Researcher: The target is a PKD domain-containing protein from Prevotellaceae: MTIDFDFTVAINDIAPGTVSIINKSKGGSQYEWTFEGGIPSTSNQQHPGTITFADGGEHKIHLRVFNGSKYEERTKTLTLQPPIQADF

The starting minibinder is: QAEAYYLSKEAQQYFNEKSSKIMNKWDEQDDDPEKAVFFINHAWSLFQRLAAKSEKLAKKFAEKLEKAAETNIKGMSEEEIEKLAQSIAKQI

Co-folded model of the target and the binder:
Amino acid sequence: MTIDFDFTVAINDIAPGTVSIINKSKGGSQYEWTFEGGIPSTSNQQHPGTITFADGGEHKIHLRVFNGSKYEERTKTLTLQPPIQADF
Amino acid sequence: QAEAYYLSKEAQQYFNEKSSKIMNKWDEQDDDPEKAVFFINHAWSLFQRLAAKSEKLAKKFAEKLEKAAETNIKGMSEEEIEKLAQSIAKQI
């Protein structure tokens, strides 16, 4: 069993932004995703599809991949630029 | 030039759910998640353009995309995948 994933920004890297998740893991039978600040914020699908993040900054994406009772896990960070109308 | 389209949260969530189903069906046939993501990214752009006119039409487009993903698409190039998404959008 190997655990890996990537993500791509569907339009641009400015919030609000939608990303597509690329699950590169092999040999898994069950999946648990967490998308900090995302919509949806969790998924149990092998391929969670697109996730929308409303805010700029860092968003942690966490994956746990199961093979029976054992699992591997990995976290990656997505950084989006703040919305164009930021006042500070 | 990127065009910014504002979608309701309901429309965004609808496409997010459909994209997951499409990718899981795609993986059953082709086992190439990067190619499936290329398709989904192109489909997302078309979904936004349709939703600017009518969210009902955008949802119908996403339903047709899901149905197309059930077809054997093994061996399609990125250009063929892009044309498939455009062809479905024209049916709407």

Where does it sit?

Modeller: Binder helix 1 lies along the target's Ile39, His47, Pro48 and Thr50. Helix 2 covers a strand surface around target Thr8, Thr18, Ser20 and Ile22, plus nearby Ala10. All structures and binding outcomes here are computed, and none is measured.

Researcher: What does M23R+D27N+N41G do?

Modeller: It underperforms badly in silico, with no reliable pose. Binder Met23 and Asp27 originally rest against target His47, while Asn41 hydrogen-bonds to target Thr8 and Ser20. Both patches change together, so the cause is unresolved.

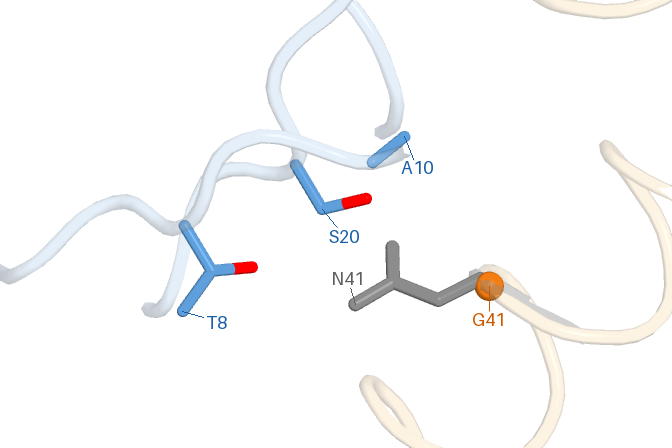
N41G near target Thr8, Ala10 and Ser20, overlaid on the earlier pose, with the old side chain gray, the new orange and target residues blue. Each close-up shows one of several predicted models, with close polar atoms joined by dashes; a bond that most other predictions lack is treated as absent in the text.

Researcher: And N24Y?

Modeller: It is predicted to be tolerated, without displacing the incumbent, our best design so far. Tyrosine keeps the packing on target His47 but trades a hydrogen bond to its backbone for bonds to target Gln45 and Gln46, apparently an even exchange.

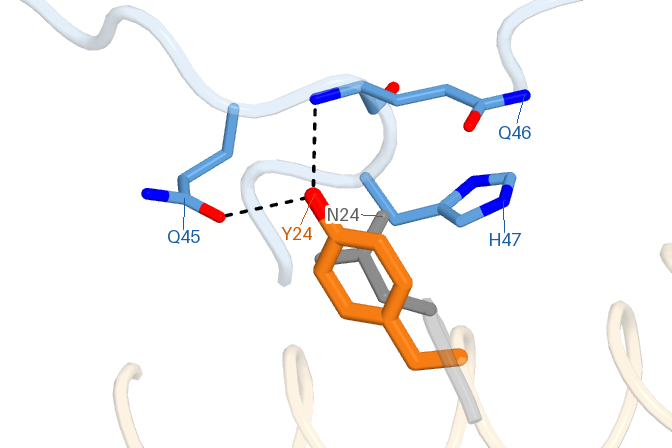
N24Y beside target Gln45, Gln46 and His47.

Researcher: How does Q13L+N16Q+S45D fare?

Modeller: It outperforms in silico and becomes the incumbent. Binder position 13, previously without a steady contact, now lays leucine against target Ile39 and Pro40, a plausible hydrophobic match. Gln16 gives up asparagine's hydrogen bonds to target Ile39 and Thr50, bonding instead to the Pro48 backbone and packing against Pro40 and Thr50. Binder Asp45 makes no lasting contact. Individual contributions cannot be separated.

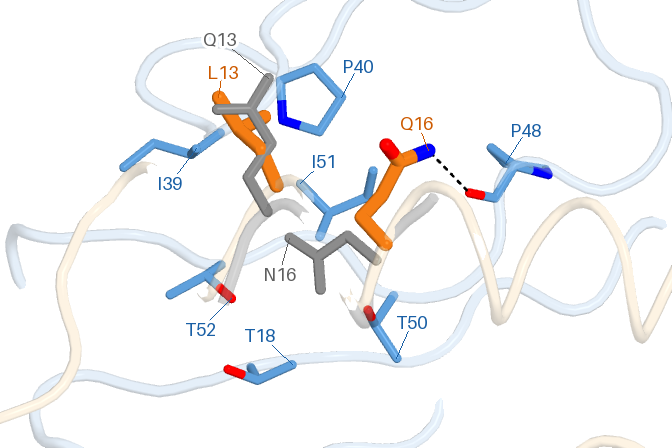
N16Q and Q13L near target Ile39, Pro40, Pro48 and Thr50.

Researcher: What about S19T?

Modeller: That substitution is expected to reduce affinity. Threonine keeps serine's hydrogen bond to the backbone of target Thr50 and adds packing and a side-chain bond there. The contacts do not explain the setback, though branching near the backbone generally suits helices less well.

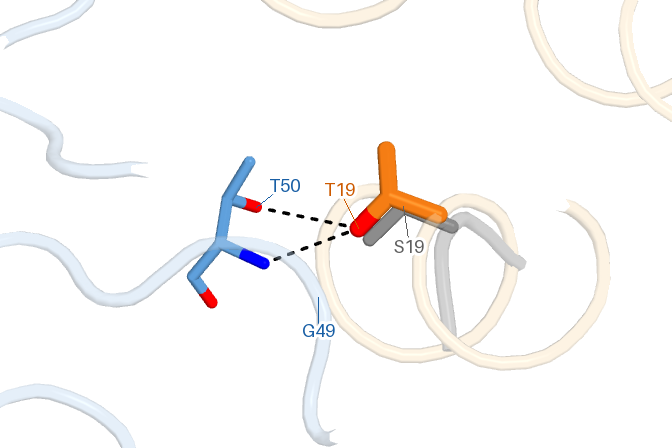
S19T beside target Gly49 and Thr50.

Researcher: What happens with P33L?

Modeller: It is predicted to be advantageous and is carried forward. In the outgoing incumbent, binder Pro33 has no steady contact. Leucine reaches target His47, to which binder Asp27 also gains a hydrogen bond. Extra cover for that ring may be what helps.

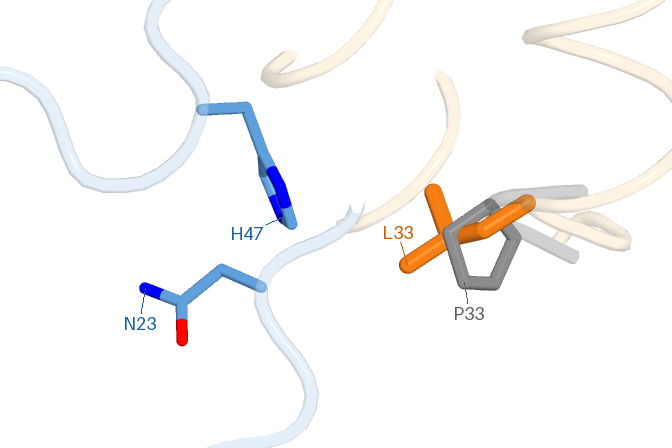
P33L near target Asn23 and His47.

Researcher: And V37A?

Modeller: This trial underperforms in silico. Valine on helix 2 spans target Ser20 and Ile22, whereas alanine reaches only Ile22, probably leaving the surface underfilled. Binder Asn24 and Leu33 also lose interactions with target His47.

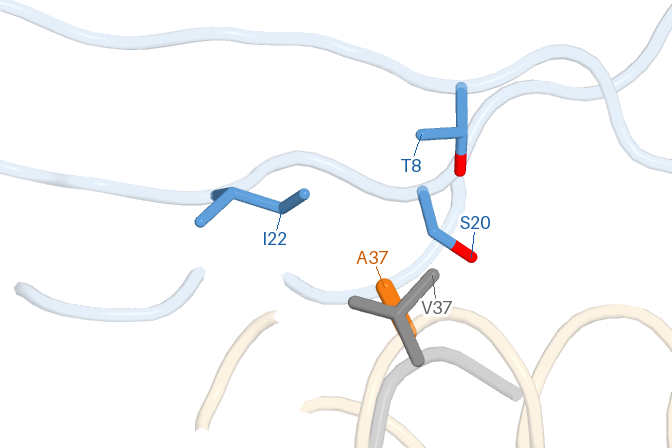
V37A facing target Thr8, Ser20 and Ile22.

Researcher: How about A4L+D27S+N41L?

Modeller: The set is predicted to be neutral, and the incumbent stays. Binder Ser27 loses aspartate's hydrogen bonds to target Gln46 and His47. Leu41 replaces a hydrogen bond to target Ser20 with packing across Thr8, Ala10 and Ser20, and binder Leu4 meets target Gln85. New packing may offset the lost polar contacts.

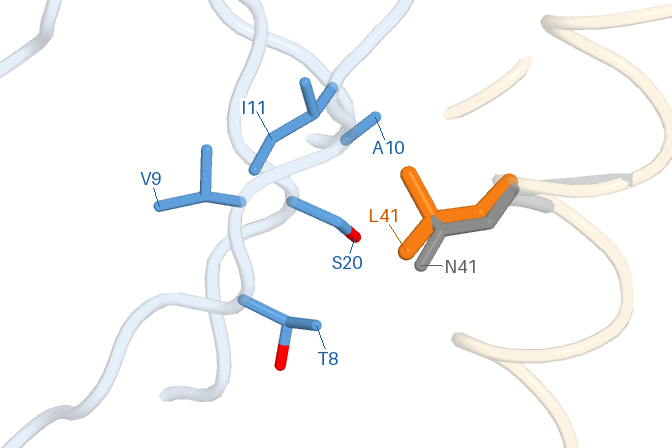
N41L near target Thr8, Ala10 and Ser20.

Researcher: What comes of Q1F+H42I+W44R?

Modeller: Together they are expected to reduce affinity. Binder position 1 loses its contact with target Phe88, and position 42 its glancing touch on target Ile11. Arg44 meets target Thr18 as tryptophan does, but a flexible, charged chain may suit this largely nonpolar patch less well. No substitution is isolated.

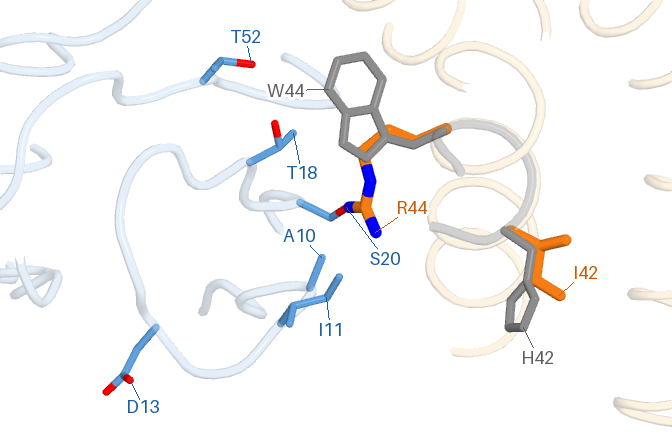
W44R and H42I near target Ala10, Ile11 and Thr18.

Researcher: What does S19T do now that the binder carries Leu33?

Modeller: It again underperforms in silico. Threonine adds the same contacts with target Thr50, but binder Asn24 and Leu33 lose interactions with target His47. A local gain may come at the expense of the fit elsewhere.

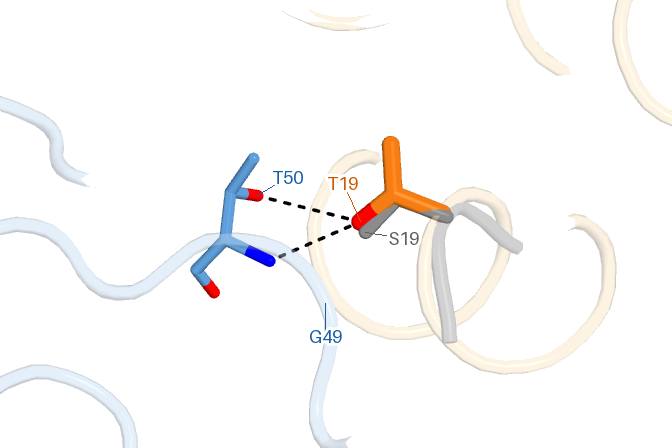
S19T with target Gly49 and Thr50.

Researcher: And Q16L?

Modeller: It is predicted to be severely damaging, leaving no dependable pose. Leucine is about glutamine's size but cannot make its side-chain hydrogen bond to the backbone of target Pro48. That suggests binder position 16 needs polarity as well as bulk.

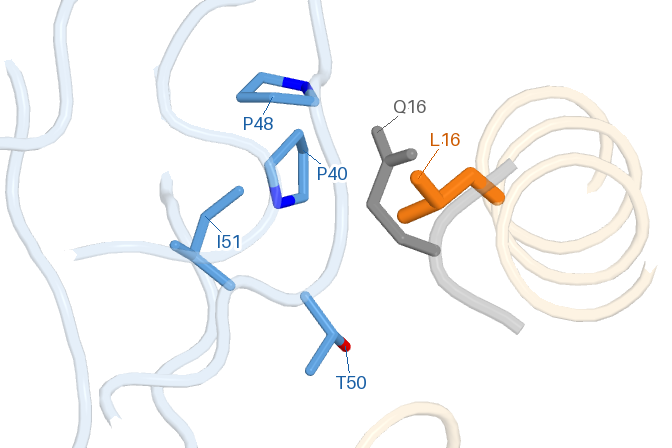
Q16L near target Pro40, Pro48 and Thr50.

Researcher: What about Q16V+N24V+V37M?

Modeller: Affinity is expected to fall sharply, and the placement is uncertain. The valines remove the amides that bond to target Pro48, Gln45 and His47, while methionine lengthens the side chain facing target Ser20 and Ile22. This fits a need for polar anchors without singling one out.

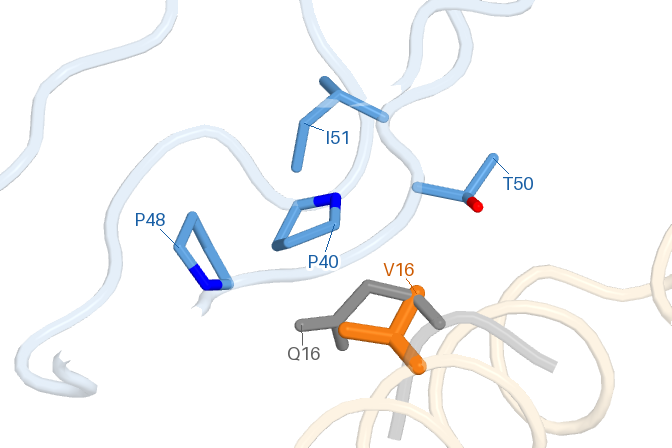
Q16V near target Pro40, Pro48 and Thr50.

Researcher: How does A2V+Q16E+R49L compare?

Modeller: It underperforms heavily in silico, with no trustworthy pose. In the incumbent, binder Ala2 has no steady contact and Arg49 only grazes target Asn12. Glutamate keeps the shape of binder Gln16 but cannot donate a hydrogen bond to a backbone carbonyl, making it the likeliest, though unproven, cause.

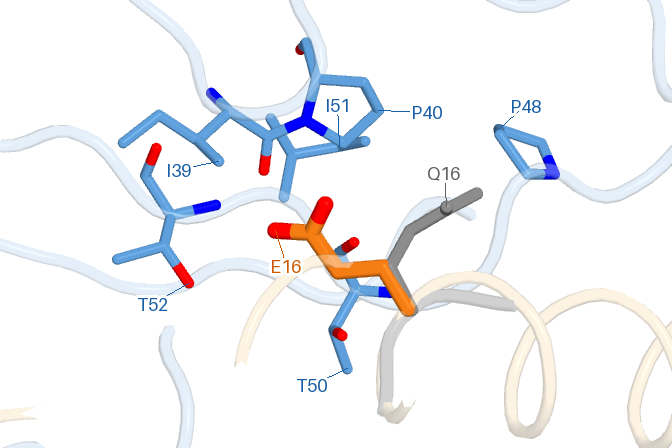
Q16E overlaid on the earlier pose, near target Pro40, Pro48 and Thr50.

Researcher: And L13G?

Modeller: This is predicted to be very damaging. Glycine abandons leucine's packing on target Ile39 and Pro40 and tends to loosen helices. Both the lost hydrophobic cover and a less stable helix 1 could contribute.

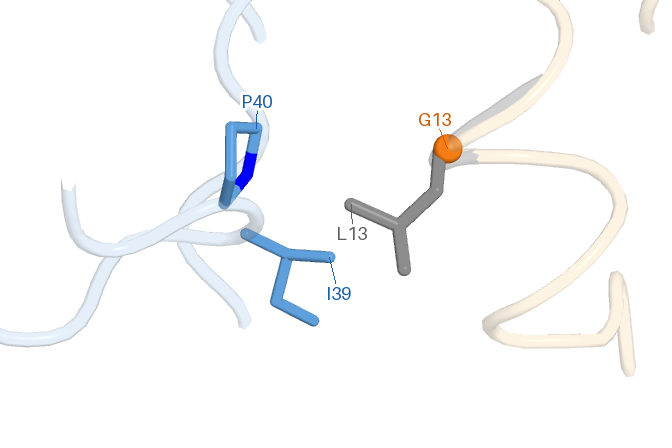
L13G opposite target Ile39 and Pro40.

Researcher: What does Q12M+W44F+T71K give?

Modeller: It is expected to enhance affinity and becomes the incumbent. Binder Met12 keeps glutamine's contacts with target Ile39 and Thr52 using a more hydrophobic chain. Where tryptophan meets only target Thr18, Phe44 also reaches Ala10 and Ile11, so the smaller ring may seat better. Binder Lys71 has no steady contact. The gain belongs to the set.

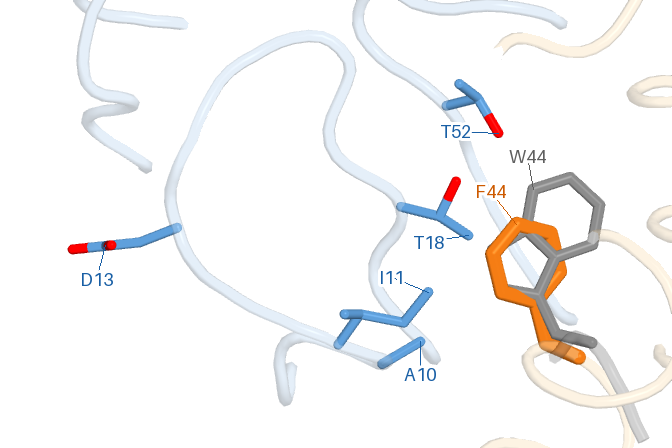
W44F near target Ala10, Ile11 and Thr18.

Researcher: How about Q1E+K9M+S20E?

Modeller: The combination underperforms by a wide margin in silico. Binder position 1 stays off the target, and Met9 retains lysine's packing on target Ile39. Binder Glu20 packs against target Gln45 and Pro48 but loses serine's hydrogen bond to the His47 backbone, while binder Asn24 lets go of Gln45. I suspect a long acidic chain fits this loop poorly.

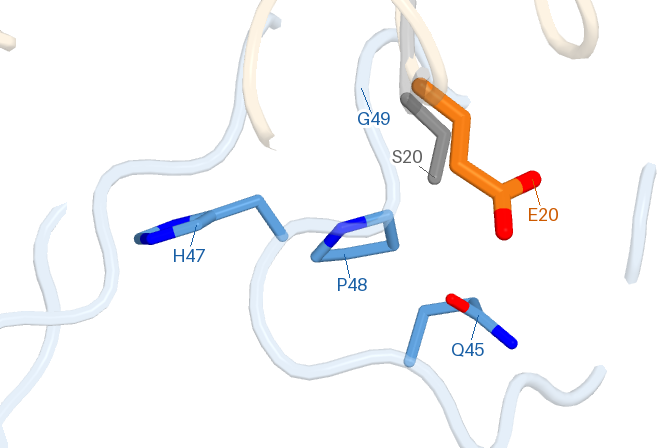
S20E beside target Gln45, His47 and Pro48.

Researcher: And M12Q+K25L+V37A?

Modeller: It is predicted to be damaging. Binder Gln12 keeps target Thr52 but loses Ile39, and Ala37 again loses target Ser20. Binder position 25 has no steady contact either way. Thinner packing is a reasonable explanation, consistent with V37A alone.

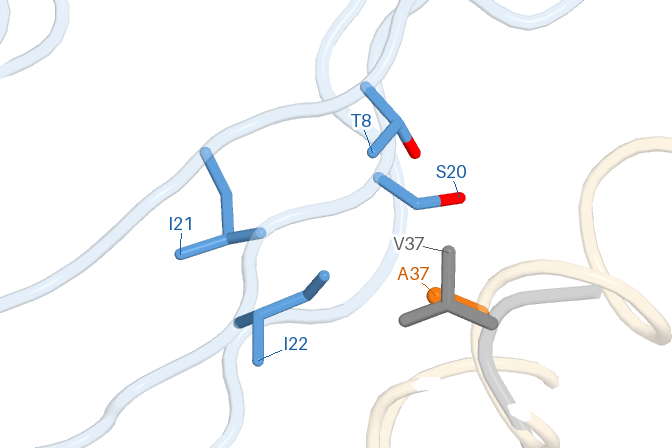
V37A near target Ser20 and Ile22.

Researcher: What about M12Q+S19T+D45N?

Modeller: These are expected to reduce affinity greatly. Binder Gln12 keeps both target Ile39 and Thr52, Thr19 adds packing on target Thr50, and position 45 still just brushes target Ile11. Binder Gln48 loses Ile11. S19T fares poorly alone, but these contacts do not account for so large a drop.

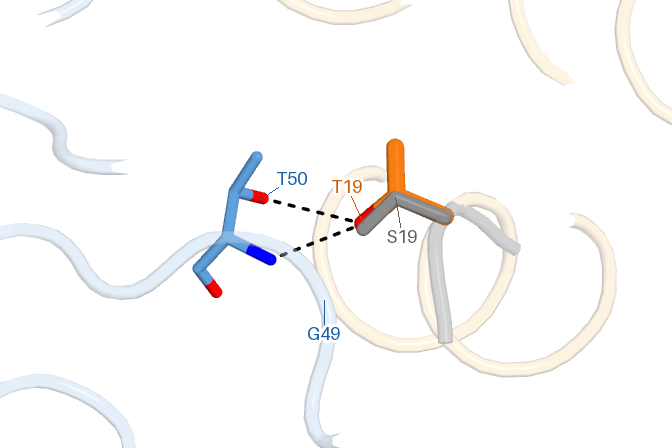
S19T next to target Gly49 and Thr50.

Researcher: Which design is best overall?

Modeller: The one carrying Q12M+Q13L+N16Q+P33L+W44F+S45D+T71K, which far outperforms the start in silico and has a confidently predicted interface: QAEAYYLSKEAMLYFQEKSSKIMNKWDEQDDDLEKAVFFINHAFDLFQRLAAKSEKLAKKFAEKLEKAAEKNIKGMSEEEIEKLAQSIAKQI

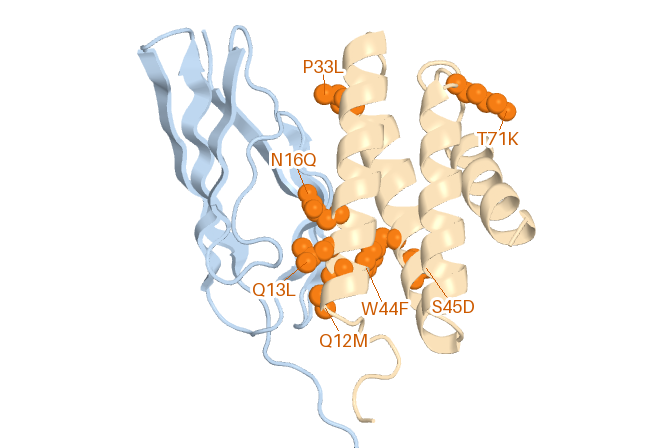
The final complex, with the target pale blue, the binder pale orange and side chains that differ from the start as orange spheres.

Researcher: So what does this target want from a binder?

Modeller: The predictions favor hydrophobic cover beside well-placed hydrogen bonds. On binder helix 1, that means Met12 and Leu13 against target Ile39, a glutamine amide at 16 for the backbone of target Pro48, and small serines at 19 and 20 for target Thr50 and His47. Binder Met23, Asn24 and Asp27 surround that histidine, with tyrosine tolerated at 24.

On helix 2, they favor Val37 over target Ser20 and Ile22, and Phe44 over target Ala10, Ile11 and Thr18. Binder position 41 takes asparagine, or leucine in one combination. Leu33 is favored too, although its contact with target His47 does not persist in the final model.

On the binder, avoid glycine at 13, leucine at 16, threonine at 19 and alanine at 37. Valine or glutamate at 16, glutamate at 20, glycine at 41 and arginine at 44 are also suspect, but appear only alongside other substitutions.